User: The target is ubiquitin from Vairimorpha.

Target sequence: MNIKIKTLLGKDLDIEIDSGATVLDLKRSIELKEGIAVEQQKLVYNGRLLDNNADLLKNQNLQNRSVVHMVIALRGG

Starting antibody Fv, numbered sequentially along each chain: VH: EVQLVESGGGLIQPGGSLRLSCAASGFTFSDSIDSWVRQAPGKGLEWVSVISNNGKEYYADSVKGRFTISRDNSKNTLYLQMSSLRAEDTAVYYCARLTETAEYYWGQGTMVTVSS VL: DIQMTQSPFTLSASVGDRVTITCRASQSSEYMHNWYQQKPGKAPKLLIYAAVLLQSGVPSRFSGSESGTDFTLTISSLQPEDFATYYCQQQYNGIWTFGQGTKVEIK

The predicted pose of the binder on its target:
Amino acid sequence: MNIKIKTLLGKDLDIEIDSGATVLDLKRSIELKEGIAVEQQKLVYNGRLLDNNADLLKNQNLQNRSVVHMVIALRGG
Amino acid sequence: EVQLVESGGGLIQPGGSLRLSCAASGFTFSDSIDSWVRQAPGKGLEWVSVISNNGKEYYADSVKGRFTISRDNSKNTLYLQMSSLRAEDTAVYYCARLTETAEYYWGQGTMVTVSS
Amino acid sequence: DIQMTQSPFTLSASVGDRVTITCRASQSSEYMHNWYQQKPGKAPKLLIYAAVLLQSGVPSRFSGSESGTDFTLTISSLQPEDFATYYCQQQYNGIWTFGQGTKVEIK
Repeated sequence: MNIKIKTLLGKDLDIEIDSGATVLDLKRSIELKEGIAVEQQKLVYNGRLLDNNADLLKNQNLQNRSVVHMVIALRGG
Repeated sequence: EVQLVESGGGLIQPGGSLRLSCAASGFTFSDSIDSWVRQAPGKGLEWVSVISNNGKEYYADSVKGRFTISRDNSKNTLYLQMSSLRAEDTAVYYCARLTETAEYYWGQGTMVTVSS
Repeated sequence: DIQMTQSPFTLSASVGDRVTITCRASQSSEYMHNWYQQKPGKAPKLLIYAAVLLQSGVPSRFSGSESGTDFTLTISSLQPEDFATYYCQQQYNGIWTFGQGTKVEIK
């Protein structure tokens, strides 16, 4: 499935990912594409923070062309 | 601490021009969305203009063609050049600067009064 | 054609009350949705961003939620310092839109 990631500054990222993937898999795909560390990624979908990396994306009701907002956390401090 | 300080407001006649400045201290802004928001006395918040992190400028229809947003990253300062001012431009003008890490900074505002 | 309708415009409440303010957008899945508090003579203060995320330093009695195109700010137990005006806001790329505001008054 193809997921659109939108940042606070309005950047759109298109991420192709398997429908059986986890939240961690999505965060790793974003890191590979943009260099943003997994631990800095706050992903919000449909009013929910995706904070359990082991959760399956399909169990979060993500589907093709879903829009996920990403906020980048400050490192360590 | 991080501060945004607006300056350049005052009393001006219709048709006049003012330049507002928003000087940042305590943080160097280099990749941000920067905004001017105004509030007429007793009224709600009204968005005026944004300059995005890539330098693209956006304007509310009410100010398009009369106001110009700019910034100078070497001075850590956001500007609003206002011309052809009207009575309905009377407001407190706030600057707001947003970072990728969800840091939303607001100044305390500068008052612009457009009156004969 | 983005429109935001904030309700109510004025709300009278007592300390300890649960307060709910709603902002309805015409379309919203791609838009960042925020909530601000403003006290007289002060700049707006961000409370909630991305519809549900609590800004650092904001008390946990504030929360945000989203259901379809309805965005809600909730104050679980109103405190004396919470009497203020509240604004919803959306941002899409460089364009910002504010709701009309909700004044929360003591009663």

Model: All structures and outcomes here are computed, so they are predictions of binding rather than measurements.

User: What do light Tyr49Arg and Ala50Lys do in the first trial?

Model: They are predicted to be strongly deleterious. In the parent, framework Tyr49 rests on target Val71, and CDR-L2 Ala50 grazes target Val44. The variant has no reliable pose, but long, positive side chains probably suit this hydrophobic patch poorly.

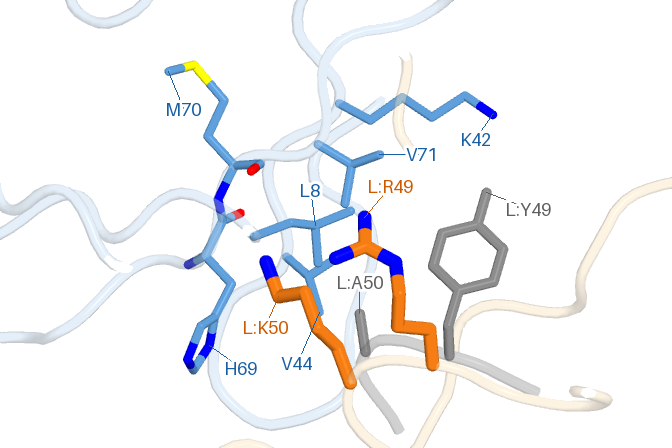
Light Tyr49Arg and Ala50Lys, overlaid on the parent's pose near target Val44 and Val71, with old side chains gray, new ones orange and target residues blue. The close-ups each come from a single predicted structure, whose polar contacts are dashed; the description keeps to bonds found in a majority of the models.

User: What about heavy Ile33Val and Tyr104Asn?

Model: The pair is predicted to be neutral. In CDR-H1, valine covers target Leu9 as isoleucine does, while CDR-H3 position 104 gives up only a faint touch on target Leu8. Heavy Asn53 leaves target Leu9 and light Glu30 loses its salt bridge to target Lys4, without evident cost.

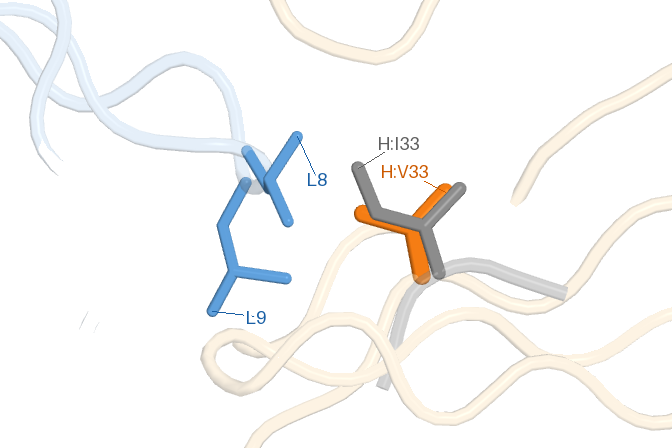
Heavy Ile33Val beside target Leu8 and Leu9.

User: And light Ser29Ile, in CDR-L1?

Model: The modelled interface deteriorates sharply, leaving no dependable pose. Serine only brushes target Val67 and His69, so its contacts explain little. A branched side chain may crowd or reshape the loop.

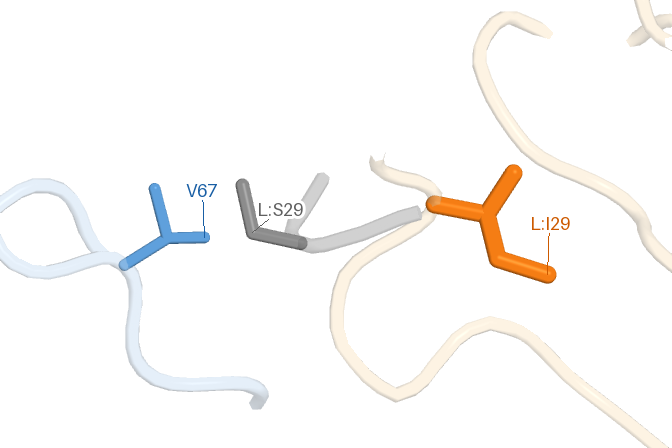
Light Ser29Ile, overlaid on the parent's pose near target Val67.

User: How do light Glu30Gly and Met32Thr fare in the same loop?

Model: This variant is expected to be a weaker binder. Glu30 pairs with target Lys4 and lies against Val67, while Met32 covers target Leu8 and His69. Both smaller replacements hardly reach the surface, and a new backbone hydrogen bond from light Tyr31 to target His69 apparently cannot compensate.

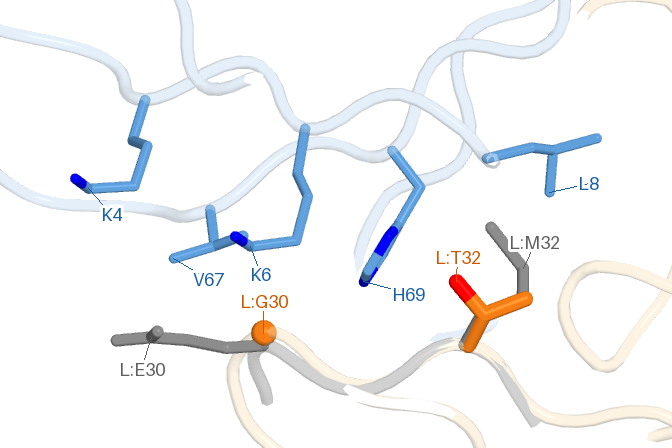
Light Glu30Gly and Met32Thr facing target Lys4, Leu8, Val67 and His69.

User: What happens with heavy Ile33Glu and light Met32Tyr?

Model: The modelled interface improves, and this becomes the parent. Heavy Glu33 still leans on target Leu9. Light Tyr32 keeps methionine's contacts, extends over target Lys6 and Thr7, and hydrogen bonds to the backbone of target Lys6, Leu8 and Met70. Heavy Leu98 also settles against target Leu8 and Leu9, and light Ser29 gains a backbone hydrogen bond to target His69. Tyrosine's broader coverage is a plausible cause, though neither mutation is tested alone.

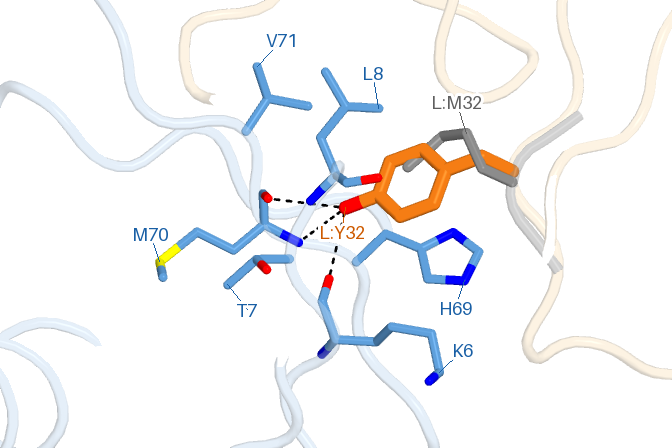
Light Met32Tyr among target Lys6, Thr7, Leu8, His69 and Met70.

User: What comes of heavy Glu100Trp and Tyr104Gly, both in CDR-H3?

Model: They are predicted to impair binding severely, and no credible pose emerges. Glu100 hydrogen bonds to target Thr7 and the Leu9 backbone and lies against Leu9 and Ile72, whereas Tyr104 scarcely meets target Leu8. Tryptophan cannot accept hydrogen bonds as a carboxylate does, and glycine may loosen the loop.

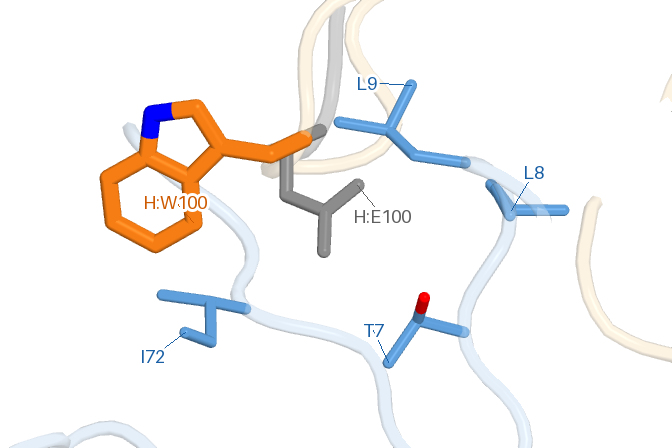
Heavy Glu100Trp near target Thr7, Leu9 and Ile72.

User: And heavy Thr101Ser with Ala102Gly, further along that loop?

Model: The predicted effect is neutral, so the parent stays. Position 101 shifts from target Ile72 and Leu74 to Ala73 and Leu74, and position 102 remains marginal. Heavy Glu100 gains hydrogen bonds to the backbone of target Leu8 and Ile72, but heavy Leu98 leaves target Leu8, and light Tyr49 and Leu53 lose target Lys42.

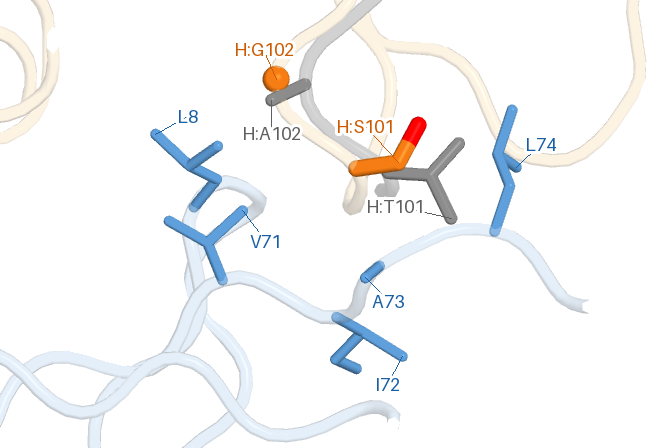
Heavy Thr101Ser and Ala102Gly near target Ile72, Ala73 and Leu74.

User: What does light Tyr49Lys do?

Model: A much weaker binder is expected. In this parent, tyrosine hydrogen bonds to target Lys42 and covers Val71. Lysine loses the bond and only skims Val71, although heavy Tyr104 moves onto target Leu8. Losing the ring and placing a positive charge near target Lys42 probably both hurt.

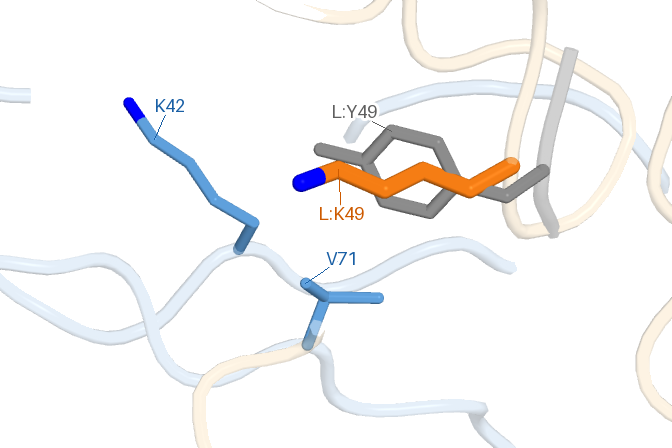
Light Tyr49Lys beside target Lys42 and Val71.

User: How about heavy Thr101Ser alone?

Model: It is predicted to be beneficial and is carried forward. Serine keeps the contact with target Leu74 and trades threonine's packing on Ile72 for a hydrogen bond to its backbone. Heavy Glu100 again gains bonds to the backbone of target Leu8 and Ile72. Dropping the methyl may let the loop sit closer, and the comparison suggests Ala102Gly cancels that benefit.

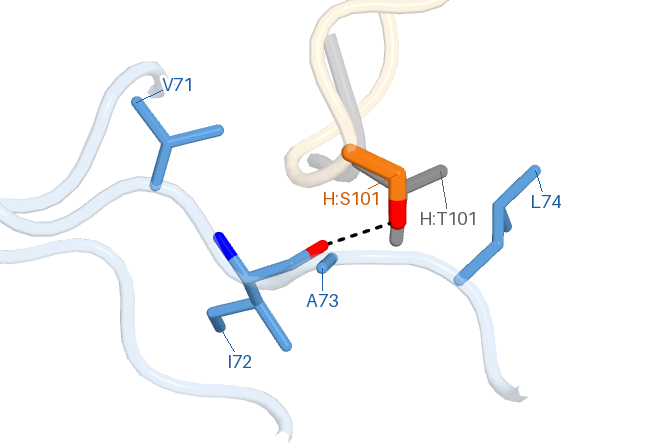
Heavy Thr101Ser beside target Ile72 and Leu74.

User: What about heavy Leu98Glu and Glu103Ala, in CDR-H3?

Model: The modelled interface deteriorates drastically, with no trustworthy pose. Leu98 sits against target Leu8 and Leu9, and Glu103 against target Leu74. A charge beside two leucines is likely costly, though shortening residue 103 may contribute.

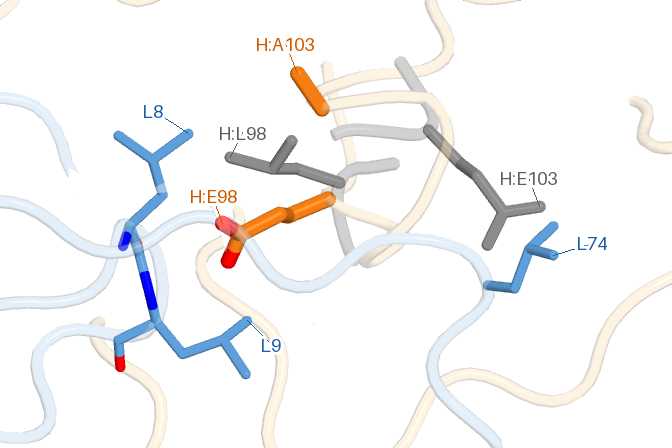
Heavy Leu98Glu and Glu103Ala near target Leu8, Leu9 and Leu74.

User: And heavy Asn53Arg with light Tyr32His?

Model: Together they are predicted to impair binding. In CDR-H2, arginine touches target Leu9 just as asparagine does. Histidine stays on target Leu8 and His69, hydrogen bonding to His69 and the Thr7 backbone, but loses tyrosine's backbone bonds and its packing on target Lys6 and Thr7. The smaller, more polar ring may fill this site less well.

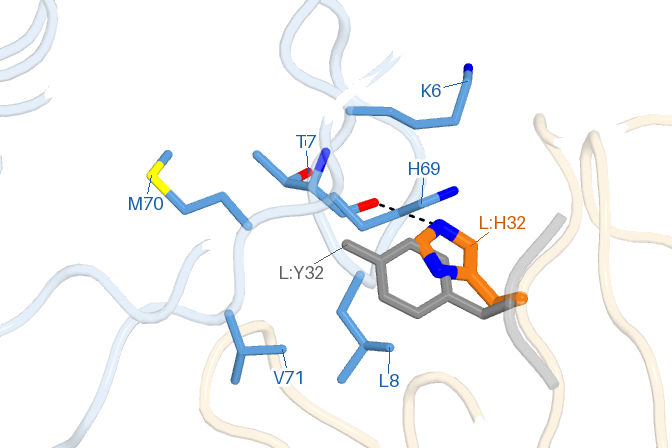
Light Tyr32His near target Lys6, Thr7, Leu8 and His69.

User: How do heavy Ser101Tyr and light Tyr32Lys compare with the parent?

Model: They are predicted to be highly deleterious. Heavy Tyr101 lies on target Ile72 and Leu74 but lacks serine's hydrogen bond. Light Lys32 retains only target Leu8, through packing and a backbone bond. Heavy Glu100 also loses bonds to target Thr7 and Leu8, and heavy Glu33 leaves target Leu9. Bulk at 101 and a charge replacing the ring could each be responsible.

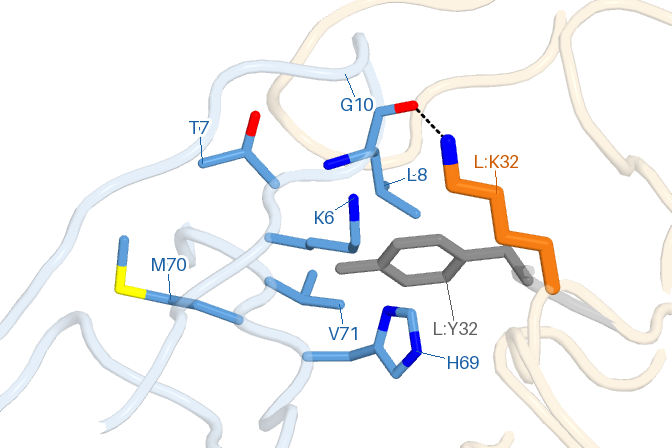
Light Tyr32Lys near target Lys6, Leu8 and His69.

User: What about heavy Ser52Arg and light Val52Ile?

Model: This is expected to be a stronger binder and becomes the parent. In CDR-H2, serine has no lasting target contact, whereas arginine reaches the backbone of target Leu9 with a hydrogen bond. In CDR-L2, isoleucine keeps target Val44 and Gly47 and adds Arg48 and Leu49, while light Leu53 lets go of Leu49. Light Asn93 gains a hydrogen bond to target Lys6. Extra reach may help at either position.

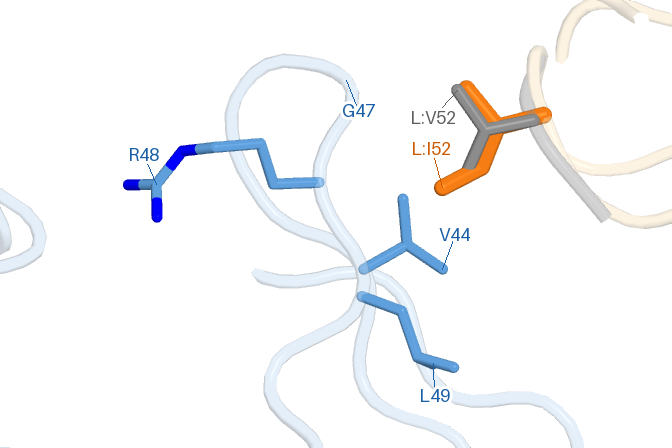
Light Val52Ile against target Val44, Gly47, Arg48 and Leu49.

User: What follows from heavy Glu100Asp and light Glu30Asp?

Model: Binding is predicted to be greatly impaired. Heavy Asp100 keeps the hydrogen bonds but stops packing on target Thr7. Light Asp30 retains target Lys6 but loses Val67 and the Lys4 salt bridge. Light Ser29, Tyr32 and Gln91 also shed contacts with target His69, Lys6 and Leu8, respectively. Preserving charge seems insufficient when both side chains are shorter.

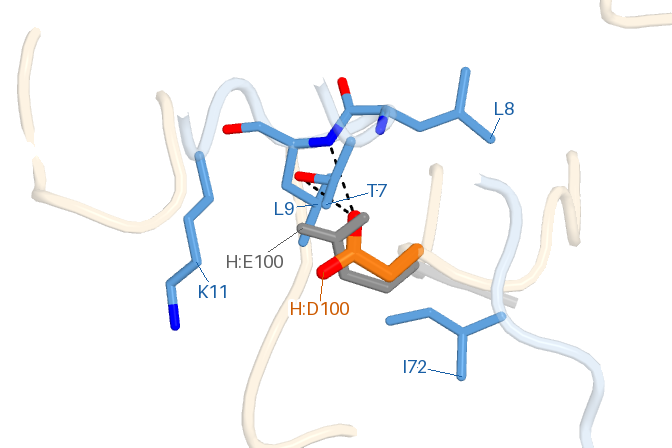
Heavy Glu100Asp near target Thr7, Leu8, Leu9 and Ile72.

User: And light Tyr32Phe with Tyr49Phe?

Model: The modelled interface is essentially unchanged, and the tyrosines stay. Both rings keep their packing, while the hydrogen bonds from position 32 to the target backbone and from position 49 to target Lys42 disappear. This suggests the rings matter more than the hydroxyls.

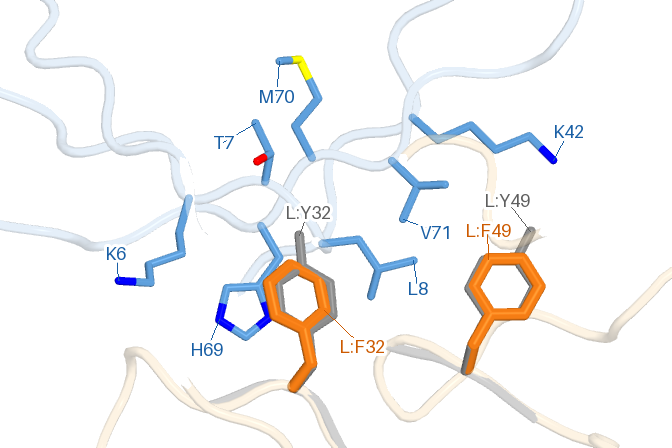
Light Tyr32Phe and Tyr49Phe near target Leu8, Lys42, His69 and Val71.

User: What does heavy Asn53Leu do?

Model: It is predicted to be neutral and is not kept. Leucine contacts target Leu9 as asparagine does, so greater hydrophobicity here seems to add nothing.

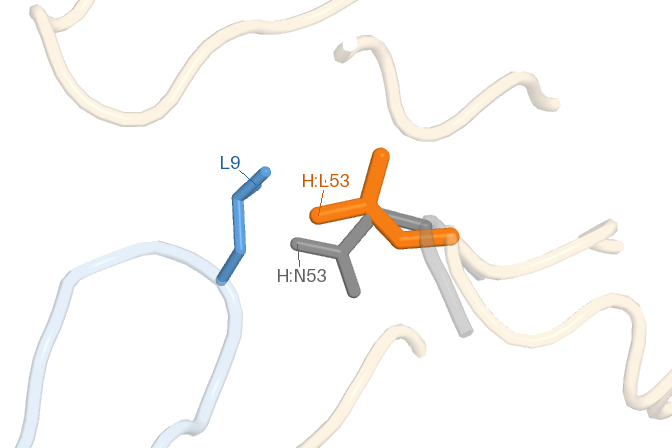
Heavy Asn53Leu beside target Leu9.

User: And heavy Glu100Asp alone?

Model: The prediction is deleterious, though less so than with light Glu30Asp included, which implies that mutation has its own cost. Aspartate again keeps the hydrogen bonds and loses only the packing on target Thr7. Glutamate's extra methylene probably gives a better fit.

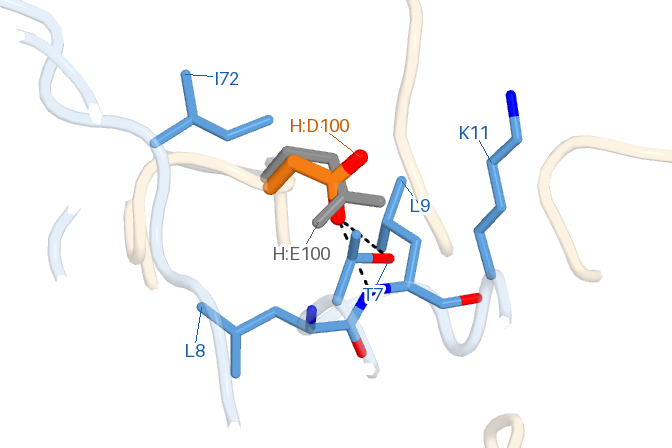
Heavy Glu100Asp beside target Thr7, Leu9 and Ile72.

User: Which design is best overall, and what does this target want?

Model: The best carries heavy Ile33Glu, Ser52Arg and Thr101Ser with light Met32Tyr and Val52Ile. It has a confidently modelled interface and is expected to bind far more strongly than the starting design.

Its sequence is: VH: EVQLVESGGGLIQPGGSLRLSCAASGFTFSDSEDSWVRQAPGKGLEWVSVIRNNGKEYYADSVKGRFTISRDNSKNTLYLQMSSLRAEDTAVYYCARLTESAEYYWGQGTMVTVSS VL: DIQMTQSPFTLSASVGDRVTITCRASQSSEYYHNWYQQKPGKAPKLLIYAAILLQSGVPSRFSGSESGTDFTLTISSLQPEDFATYYCQQQYNGIWTFGQGTKVEIK

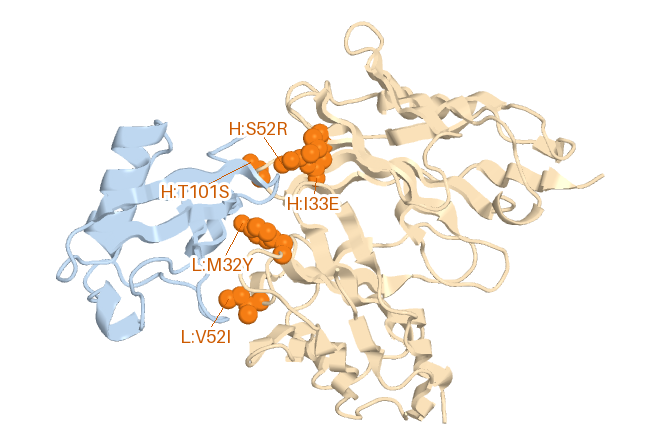
The final complex, with the target pale blue, the binder pale orange and side chains that differ from the start as orange spheres.

The predictions favor enclosing the target's Leu8 and Leu9 loop while hydrogen bonding to its backbone. Glutamate at heavy 100 does both, helped by small, polar serine at heavy 101 against target Ile72. Leucine at heavy 98 and arginine at heavy 52 fit this pattern, though neither is tested alone. Heavy 33 and 53 appear tolerant.

On the light chain, they favor a six-membered aromatic ring at 32 over target Leu8 and His69, and another at 49 over target Val71, with the hydroxyls apparently optional. They also favor serine at 29, glutamate at 30 reaching target Lys4 and Val67, and possibly isoleucine at 52 against target Val44 and Leu49.

The predictions argue against positive charges in place of those rings, shortening the glutamates at heavy 100 and light 30, and branched bulk at light 29. On evidence from paired mutations, they also disfavor large aromatics at heavy 100 or 101, glycine at heavy 102 and a charge at heavy 98.